User: The target is an MmyB-like transcription regulator ligand binding domain-containing protein from Tsukamurella pseudospumae, possibly just one domain of it.

Target sequence: MPDIVGVIYNHRMDILAWNSLFSALCFDVATVPERDRNIARFDFLFPESRQRLLHWEDVCRATAGQLRLAAAQHPNDQELAHLIGELMLASTNFQTHWNSGDVDLRTHGSKSFRHPTVGEVTLSFDTFELPCGQVDDVRQIGQRLLTLYPTTEEARNALRLITIWEQPQTEQTPRGAIDETNSSQ

Starting minibinder, 69 residues: MSAEEIFEEIIKEVEKGEHKDVQEKVEFAASFIASKNPQKALALAILATMYKRKEIDNEELAELLKKLA

Folding the sequences together gives this model.
């Protein structure tokens, strides 16, 4: 099993895909309504974010900075505007970081988590943003592929313990499955 | 041009031992399909990271890419 945390999200920070390590370190994405599967909502609106993100204020600053960039790149995205408005109304922390005007465009770095069983875990990360498809001329809307990985034996051992502790029971519901209601006649 | 065609091309290059640009090509494939098949894109992103970190070699990468195809 790889010791790599993975998540894919769009420019509005809606989570599109994730693995079990992401769920164990951040929040169990499958247990929240699909609308709430959003990194910015977790960072600013979920009380667990302060418990899980060791440098919570720095993470919040980076998240607000990413949304500020997305708003500049997508001025007509009404869903993005609605999200930003909701965060402004619901979170004074978001108001503070949004009004600071800071931007964080780091494509690599480190991020620290507090896991209830293994304690503090510091991981290196790489972020891949979808390029504008020059050949396809289809402007990909800011989807990002984020992977986090251990660069120390302590972090590697911590992720392996999380994997053992978080192993599924006898059966596991597929993650990211879409609940489609078949229309009855 | 389709995601399946890109996928097959990457597998062929990896099997030939043409690994100079393989990691970037796997990352590109993940980015290309992310809006249509985000779970597969995530798996590709993880494979690219494992390969970049030398946790898997070319043969392991080719085998895992075939399983994702």
């Amino acid at each position: 099993m790889p010791d790599i945390v993975g998540v894919i999200y769009n420019h509005r920070m809606d989570i599109l895909a994730w693995n079990s390590l992401f769920s164990a370190l951040c929040f169990d994405v499958a247990t929240v309504p699909e609308r709430d599967r959003n990194i910015a909502r977790f960072d600013f609106l979920f009380p667990e974010s302060r418990q899980r993100l060791l440098h919570w204020e720095d993470v919040c600053r980076a998240t607000a900075g990413q949304l500020r960039l997305a708003a500049a790149q997508h001025p007509n995205d009404q869903e993005l505007a609605h999200l930003i408005g909701e965060l402004m109304l619901a979170s004074t922390n978001f108001q503070t970081h949004w009004n600071s005007g800071d931007v964080d465009l780091r494509t690599h770095g480190s991020k620290s988590f507090r896991h209830p069983t293994v304690g503090e875990v510091t991981l290196s990360f790489d972020t891949f943003e979808l390029p504008c498809g020059q050949v396809d001329d289809v402007r990909q809307i800011g989807q990002r592929l984020l992977t986090l990985y251990p660069t120390t034996e302590e972090a590697r051992n911590a992720l392996r313990l999380i994997t053992i502790w978080e192993q599924p029971q006898t059966e596991q519901t597929p993650r990211g499955a879409i609940d489609e209601t078949n229309s009855s006649q | 041009m389709s995601a399946e065609e890109i996928f097959e091309e990457i597998i062929k290059e990896v099997e030939k031992g043409e690994h100079k640009d393989v990691q970037e090509k796997v990352e590109f494939a993940a980015s290309f399909i992310a809006s249509k098949n985000p779970q597969k894109a995530l798996a590709l992103a993880i494979l690219a990271t494992m390969y970049k970190r030398k946790e898997i070699d070319n043969e392991e990468l080719a085998e895992l890419l075939k399983k994702l195809a």

Where does the binder sit?

Model: Its helices 2 and 3 lie against a site made mostly of strands, including target residues G6 to I8, L16 to W18, D126 to P131, L145, T147 and Y149. Loop residues P2, I4 and P150 and the helical R156 border it. All structures and outcomes here come from computer prediction, not experiment.

User: Is A30P/A34S/A41M likely to hurt binding? These binder alanines only graze the target, around I8, L130 and L145.

Model: Yes, binding is predicted to weaken, and no reliable pose emerges. Proline may disrupt helix 2, but the three substitutions can't be judged separately.

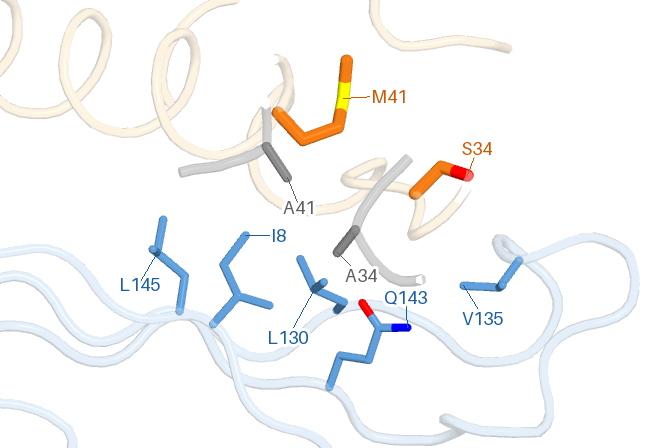
A41M and A34S near target I8, L130 and L145, with old side chains gray, new ones orange and target residues blue. Only one of the repeated predictions is pictured each time, with dashes for its possible hydrogen bonds; the text counts only contacts that most of the models share.

User: Should S35P go into affinity maturation? S35 brushes target Q140 and Q143.

Model: It's optional, as predicted binding is about the same. Proline still brushes Q143, so the serine probably contributes little. The starting sequence remains the working design.

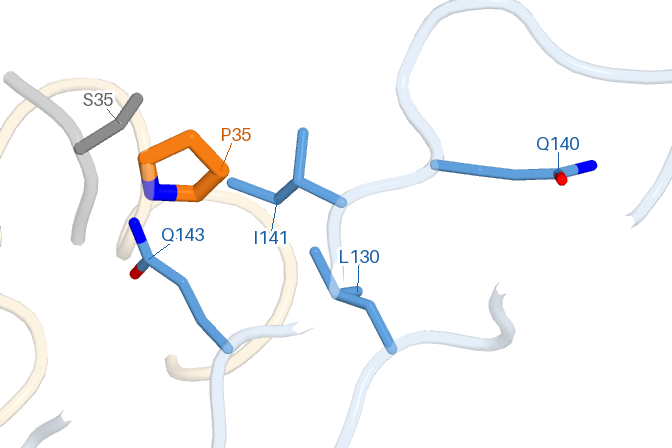
S35P beside target Q140 and Q143.

User: I'm thinking about I46R, where isoleucine rests on target P2 and I4. Worth it?

Model: Probably not; binding is predicted to fall. The pose becomes uncertain, perhaps because a long, charged side chain suits this nonpolar patch poorly.

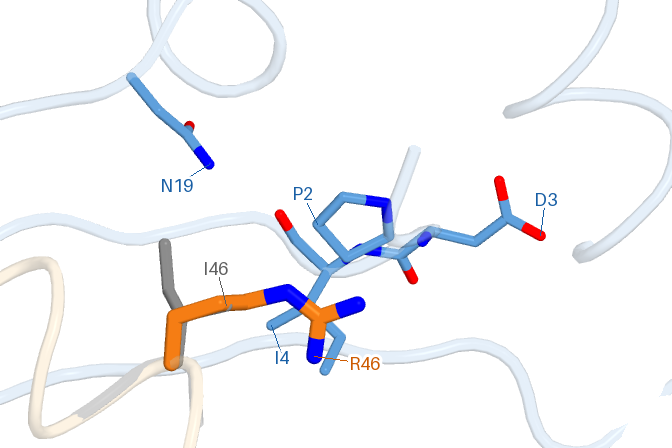
I46R laid onto the earlier design's pose, near target P2 and I4.

User: Would E27K harm the interaction? E27 lies against target F128.

Model: No, it is predicted to help, so it enters the working design. Lysine also lies against F128, while binder L42 loses contact with target N19. The contacts don't explain the gain.

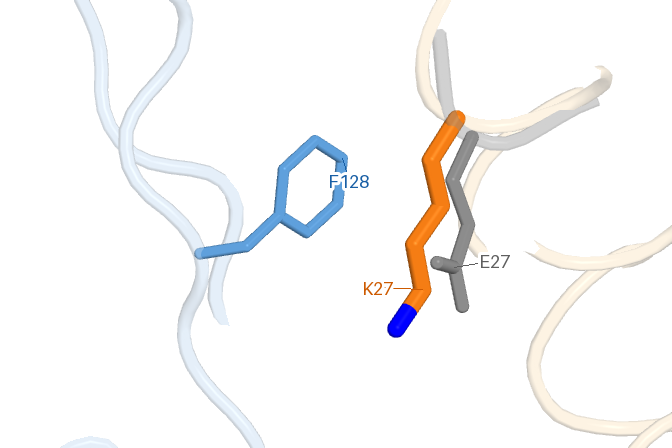
E27K beside target F128.

User: Does P38Q belong in the maturation round? P38 sits on target L16.

Model: No, it seems to undermine predicted binding, leaving no dependable pose. A flexible, polar glutamine may be a poor replacement for a compact ring against leucine.

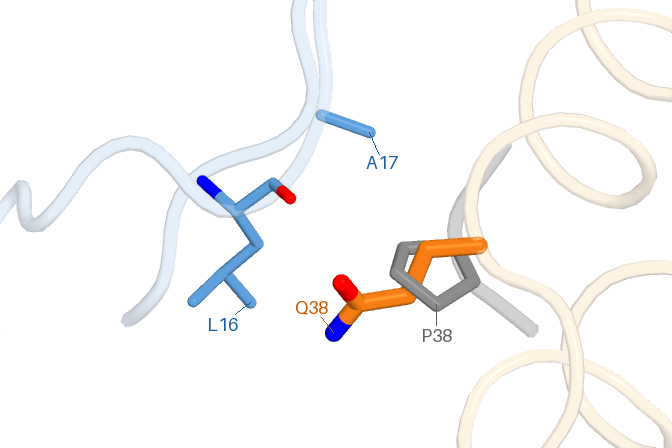
P38Q near target L16 and A17.

User: Is I46W worth trying at that contact with target P2 and I4?

Model: Probably not; a large drop in binding is predicted, with no trustworthy pose. Tryptophan is hydrophobic, so together with arginine it suggests that size matters here.

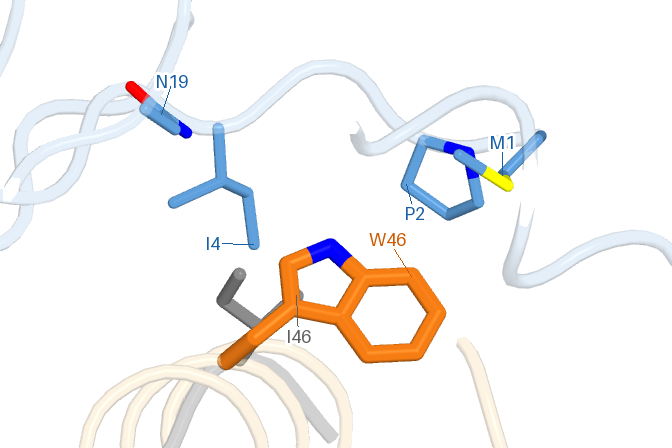
I46W near target P2, I4 and N19.

User: Could S31K damage binding? S31 touches target L130.

Model: Yes, severely, according to the prediction. The binder has no clear placement, possibly because lysine is hard to accommodate where little serine meets the target.

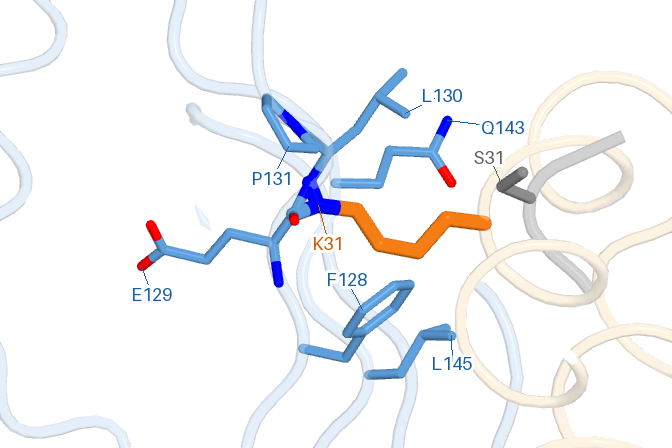
S31K near target L130 and P131.

User: Should A30S/P38S/A45I go forward? A30 skims target L130 and L145, P38 meets L16, and A45 meets L145.

Model: No, computed binding is far weaker and the pose is unresolved. Isoleucine could crowd the sheet and the serines reduce nonpolar character, but no single cause is isolated.

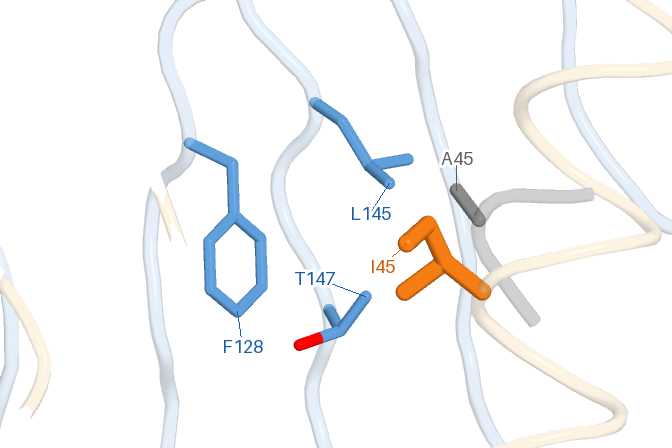
A45I near target F128, L145 and T147.

User: What about L64D in helix 4? The leucine makes no consistent target contact.

Model: It's probably worthwhile: a gain in binding is predicted, and it joins E27K in the working design. Aspartate makes no consistent contact either, so any effect is presumably indirect.

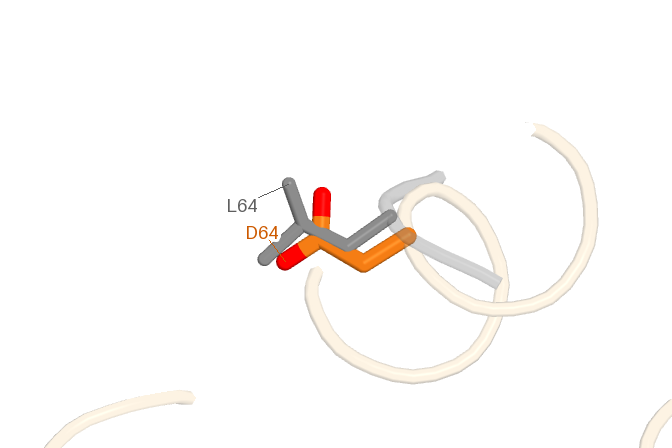
L64D, with no target residue close enough to draw.

User: Is Q23K likely to hurt? Q23 has no lasting contact with the target.

Model: Yes, predicted binding declines, even though lysine reaches target F128. It sits one helical turn from binder K27, so neighboring positive charges may be unfavorable.

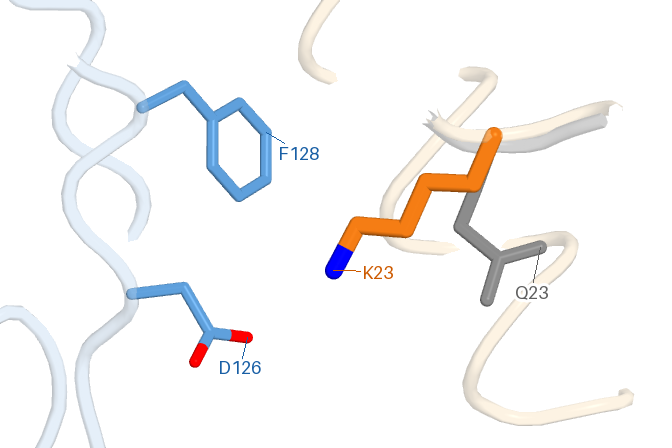
Q23K near target D126 and F128.

User: Would you include A34K/K52P/R53F? A34 grazes target L130 and Q143, and K52 forms a salt bridge with D126. R53 leans on Y149 and hydrogen-bonds to the P150 backbone, near the like-charged R156.

Model: No, modelled binding falls sharply, with no credible pose. The variant removes the side chains behind both polar links and puts proline in helix 3; any of its substitutions could contribute.

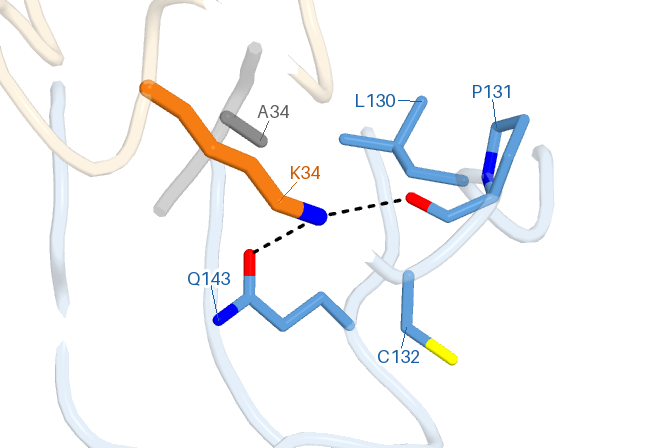
A34K near target L130, P131 and Q143.

User: Is L42F worth it? L42 nestles against target G6, V7, I8, A17 and W18.

Model: Probably not; binding is predicted to fall steeply. No convincing pose remains, suggesting that this hollow can't take a rigid aromatic ring.

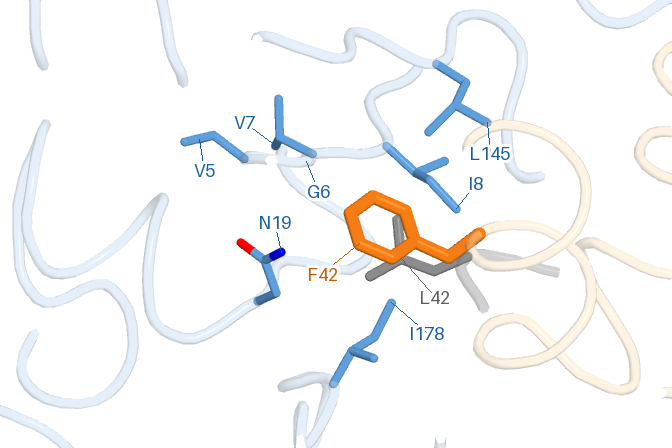
L42F among target G6, V7 and I8.

User: Would F32Y/A41F/E55Y hurt? F32 has no regular target contact, A41 brushes I8 and L145, and E55 brushes I4 and R156.

Model: Yes, predicted binding is much weaker. Y32 stays clear, F41 meets target I8 and L130, and Y55 meets P2 and I4 and hydrogen-bonds to the P150 backbone. The pose shifts, and despite further new contacts, binder I46 loses target P2 and binder T49 loses its packing and hydrogen bond with T147. The added bulk may displace helix 3.

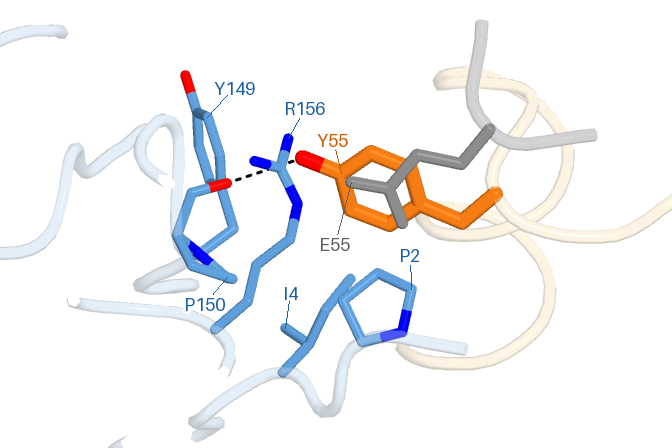
E55Y near target P2, I4 and P150.

User: Should K27R/S31R/K52F enter the round? The current residues contact target F128, L130 and D126, respectively.

Model: No, binding is expected to weaken. R27 keeps F128 and R31 reaches L130 and P131, so a long residue can fit at 31, at least in this combination. Binder Q39 gains target A17, but the D126 salt bridge disappears and binder T49 again loses T147. Those losses may outweigh the additions.

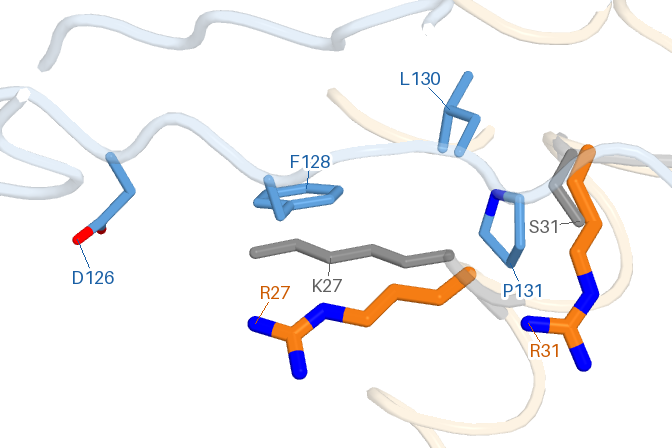
S31R and K27R near target F128, L130 and P131.

User: Is P38A worthwhile, at the proline resting on target L16?

Model: Probably not; predicted binding falls. Alanine still touches L16. Since every replacement tried here fares worse, proline's rigidity near the start of helix 3 may matter.

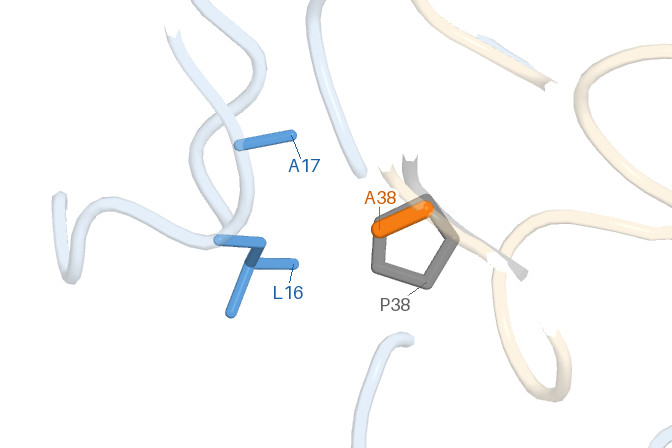
P38A beside target L16 and A17.

User: Does L42M hurt that leucine's fit against target G6 to I8, A17 and W18?

Model: Yes, binding is modelled as weaker. Methionine reaches the same residues, but the pose shifts. Taken with phenylalanine, this suggests that leucine's branched shape matters beyond its hydrophobicity.

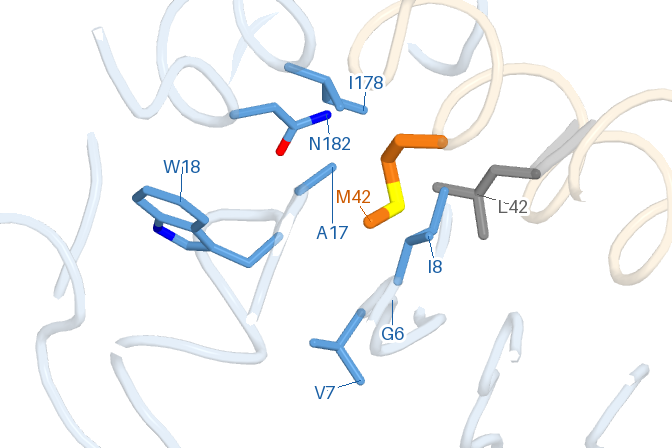
L42M among target G6, V7, I8, A17 and W18.

User: Should A34V go in? A34 lightly touches target L130 and Q143.

Model: It's optional; predicted binding hardly changes, so the working design keeps alanine. Valine settles against target I8 and Q143, apparently fitting without adding much.

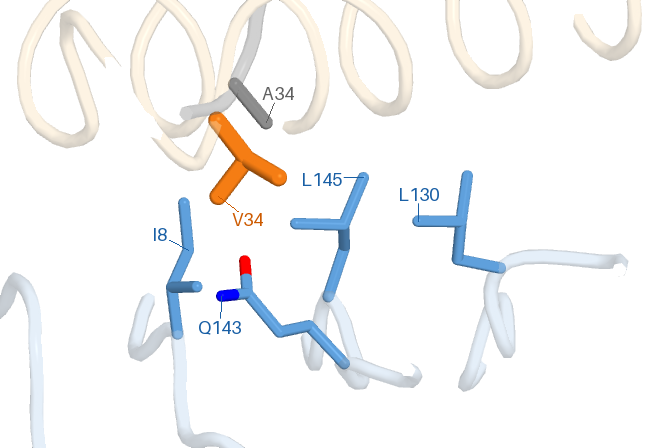
A34V near target I8 and Q143.

User: Is Q23K/K27E/Q39E worth it? Q23 lacks a stable contact, K27 rests on target F128, and Q39 grazes A17.

Model: Probably, yes. A large gain in binding is predicted, making this the working design. K23 lies on target F128 and hydrogen-bonds to the T127 backbone. The restored E27 contacts F128, E129 and L130 and hydrogen-bonds to the E129 backbone. E39 still only grazes A17, while binder P38 gains target I8 and binder L42 gains L145.

Q23K alone fares worse beside K27, so opposite charges at 23 and 27 may help position both side chains along the strand. Q39E comes with them, though, so the credit can't be divided.

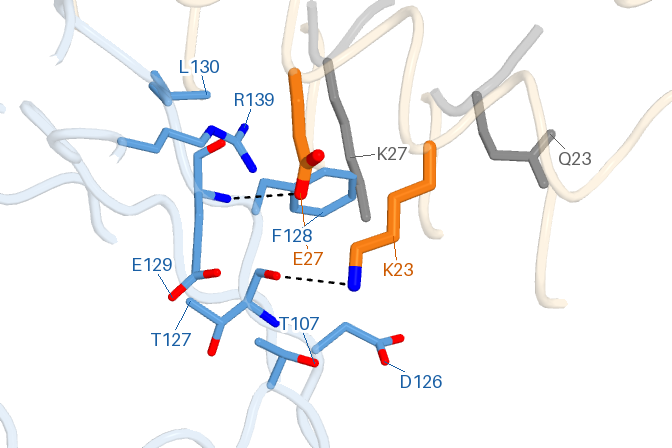
K27E and Q23K along target T127, F128, E129 and L130.

User: Which design is best overall?

Model: That one, which differs from the start by Q23K/Q39E/L64D. Its predicted binding is far better, and its interface is confidently modelled.

Final sequence: MSAEEIFEEIIKEVEKGEHKDVKEKVEFAASFIASKNPEKALALAILATMYKRKEIDNEELAEDLKKLA

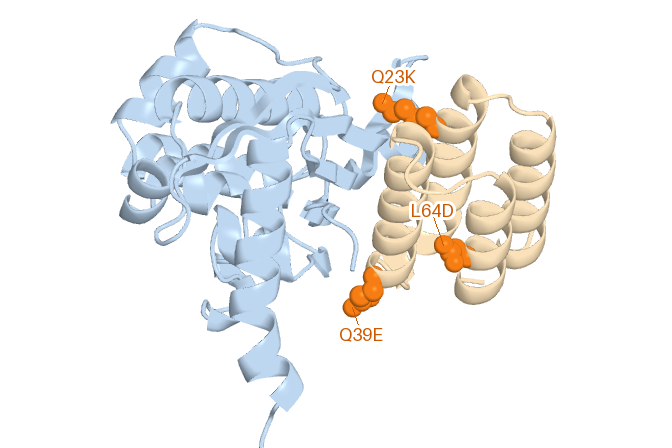
The final complex, with the target pale blue, the binder pale orange and side chains that differ from the start as orange spheres.

User: What does this target want from a binder?

Model: The predictions favor closely fitting nonpolar residues on binder helix 3: proline at 38 against target I8 and L16, leucine at 42 against G6, V7, A17, W18 and L145, and isoleucine at 46, with M50, against P2 and I4. The best design also keeps small residues at binder positions 30, 31, 41 and 45.

Polar links complete the modelled interface. Binder K23 and E27 cover target F128 and hydrogen-bond to the neighboring backbone. Binder T49 bonds to target T147 and binder R53 to the P150 backbone, while binder K52 and E55 form salt bridges with target D126 and R156. Away from the interface, aspartate is favored over leucine at binder position 64.

The predictions argue against bulkier residues at 42 or 46, replacing P38, lysine alone at 31, and lysines at both 23 and 27. They also disfavor combinations that add contacts at the expense of the T147 hydrogen bond.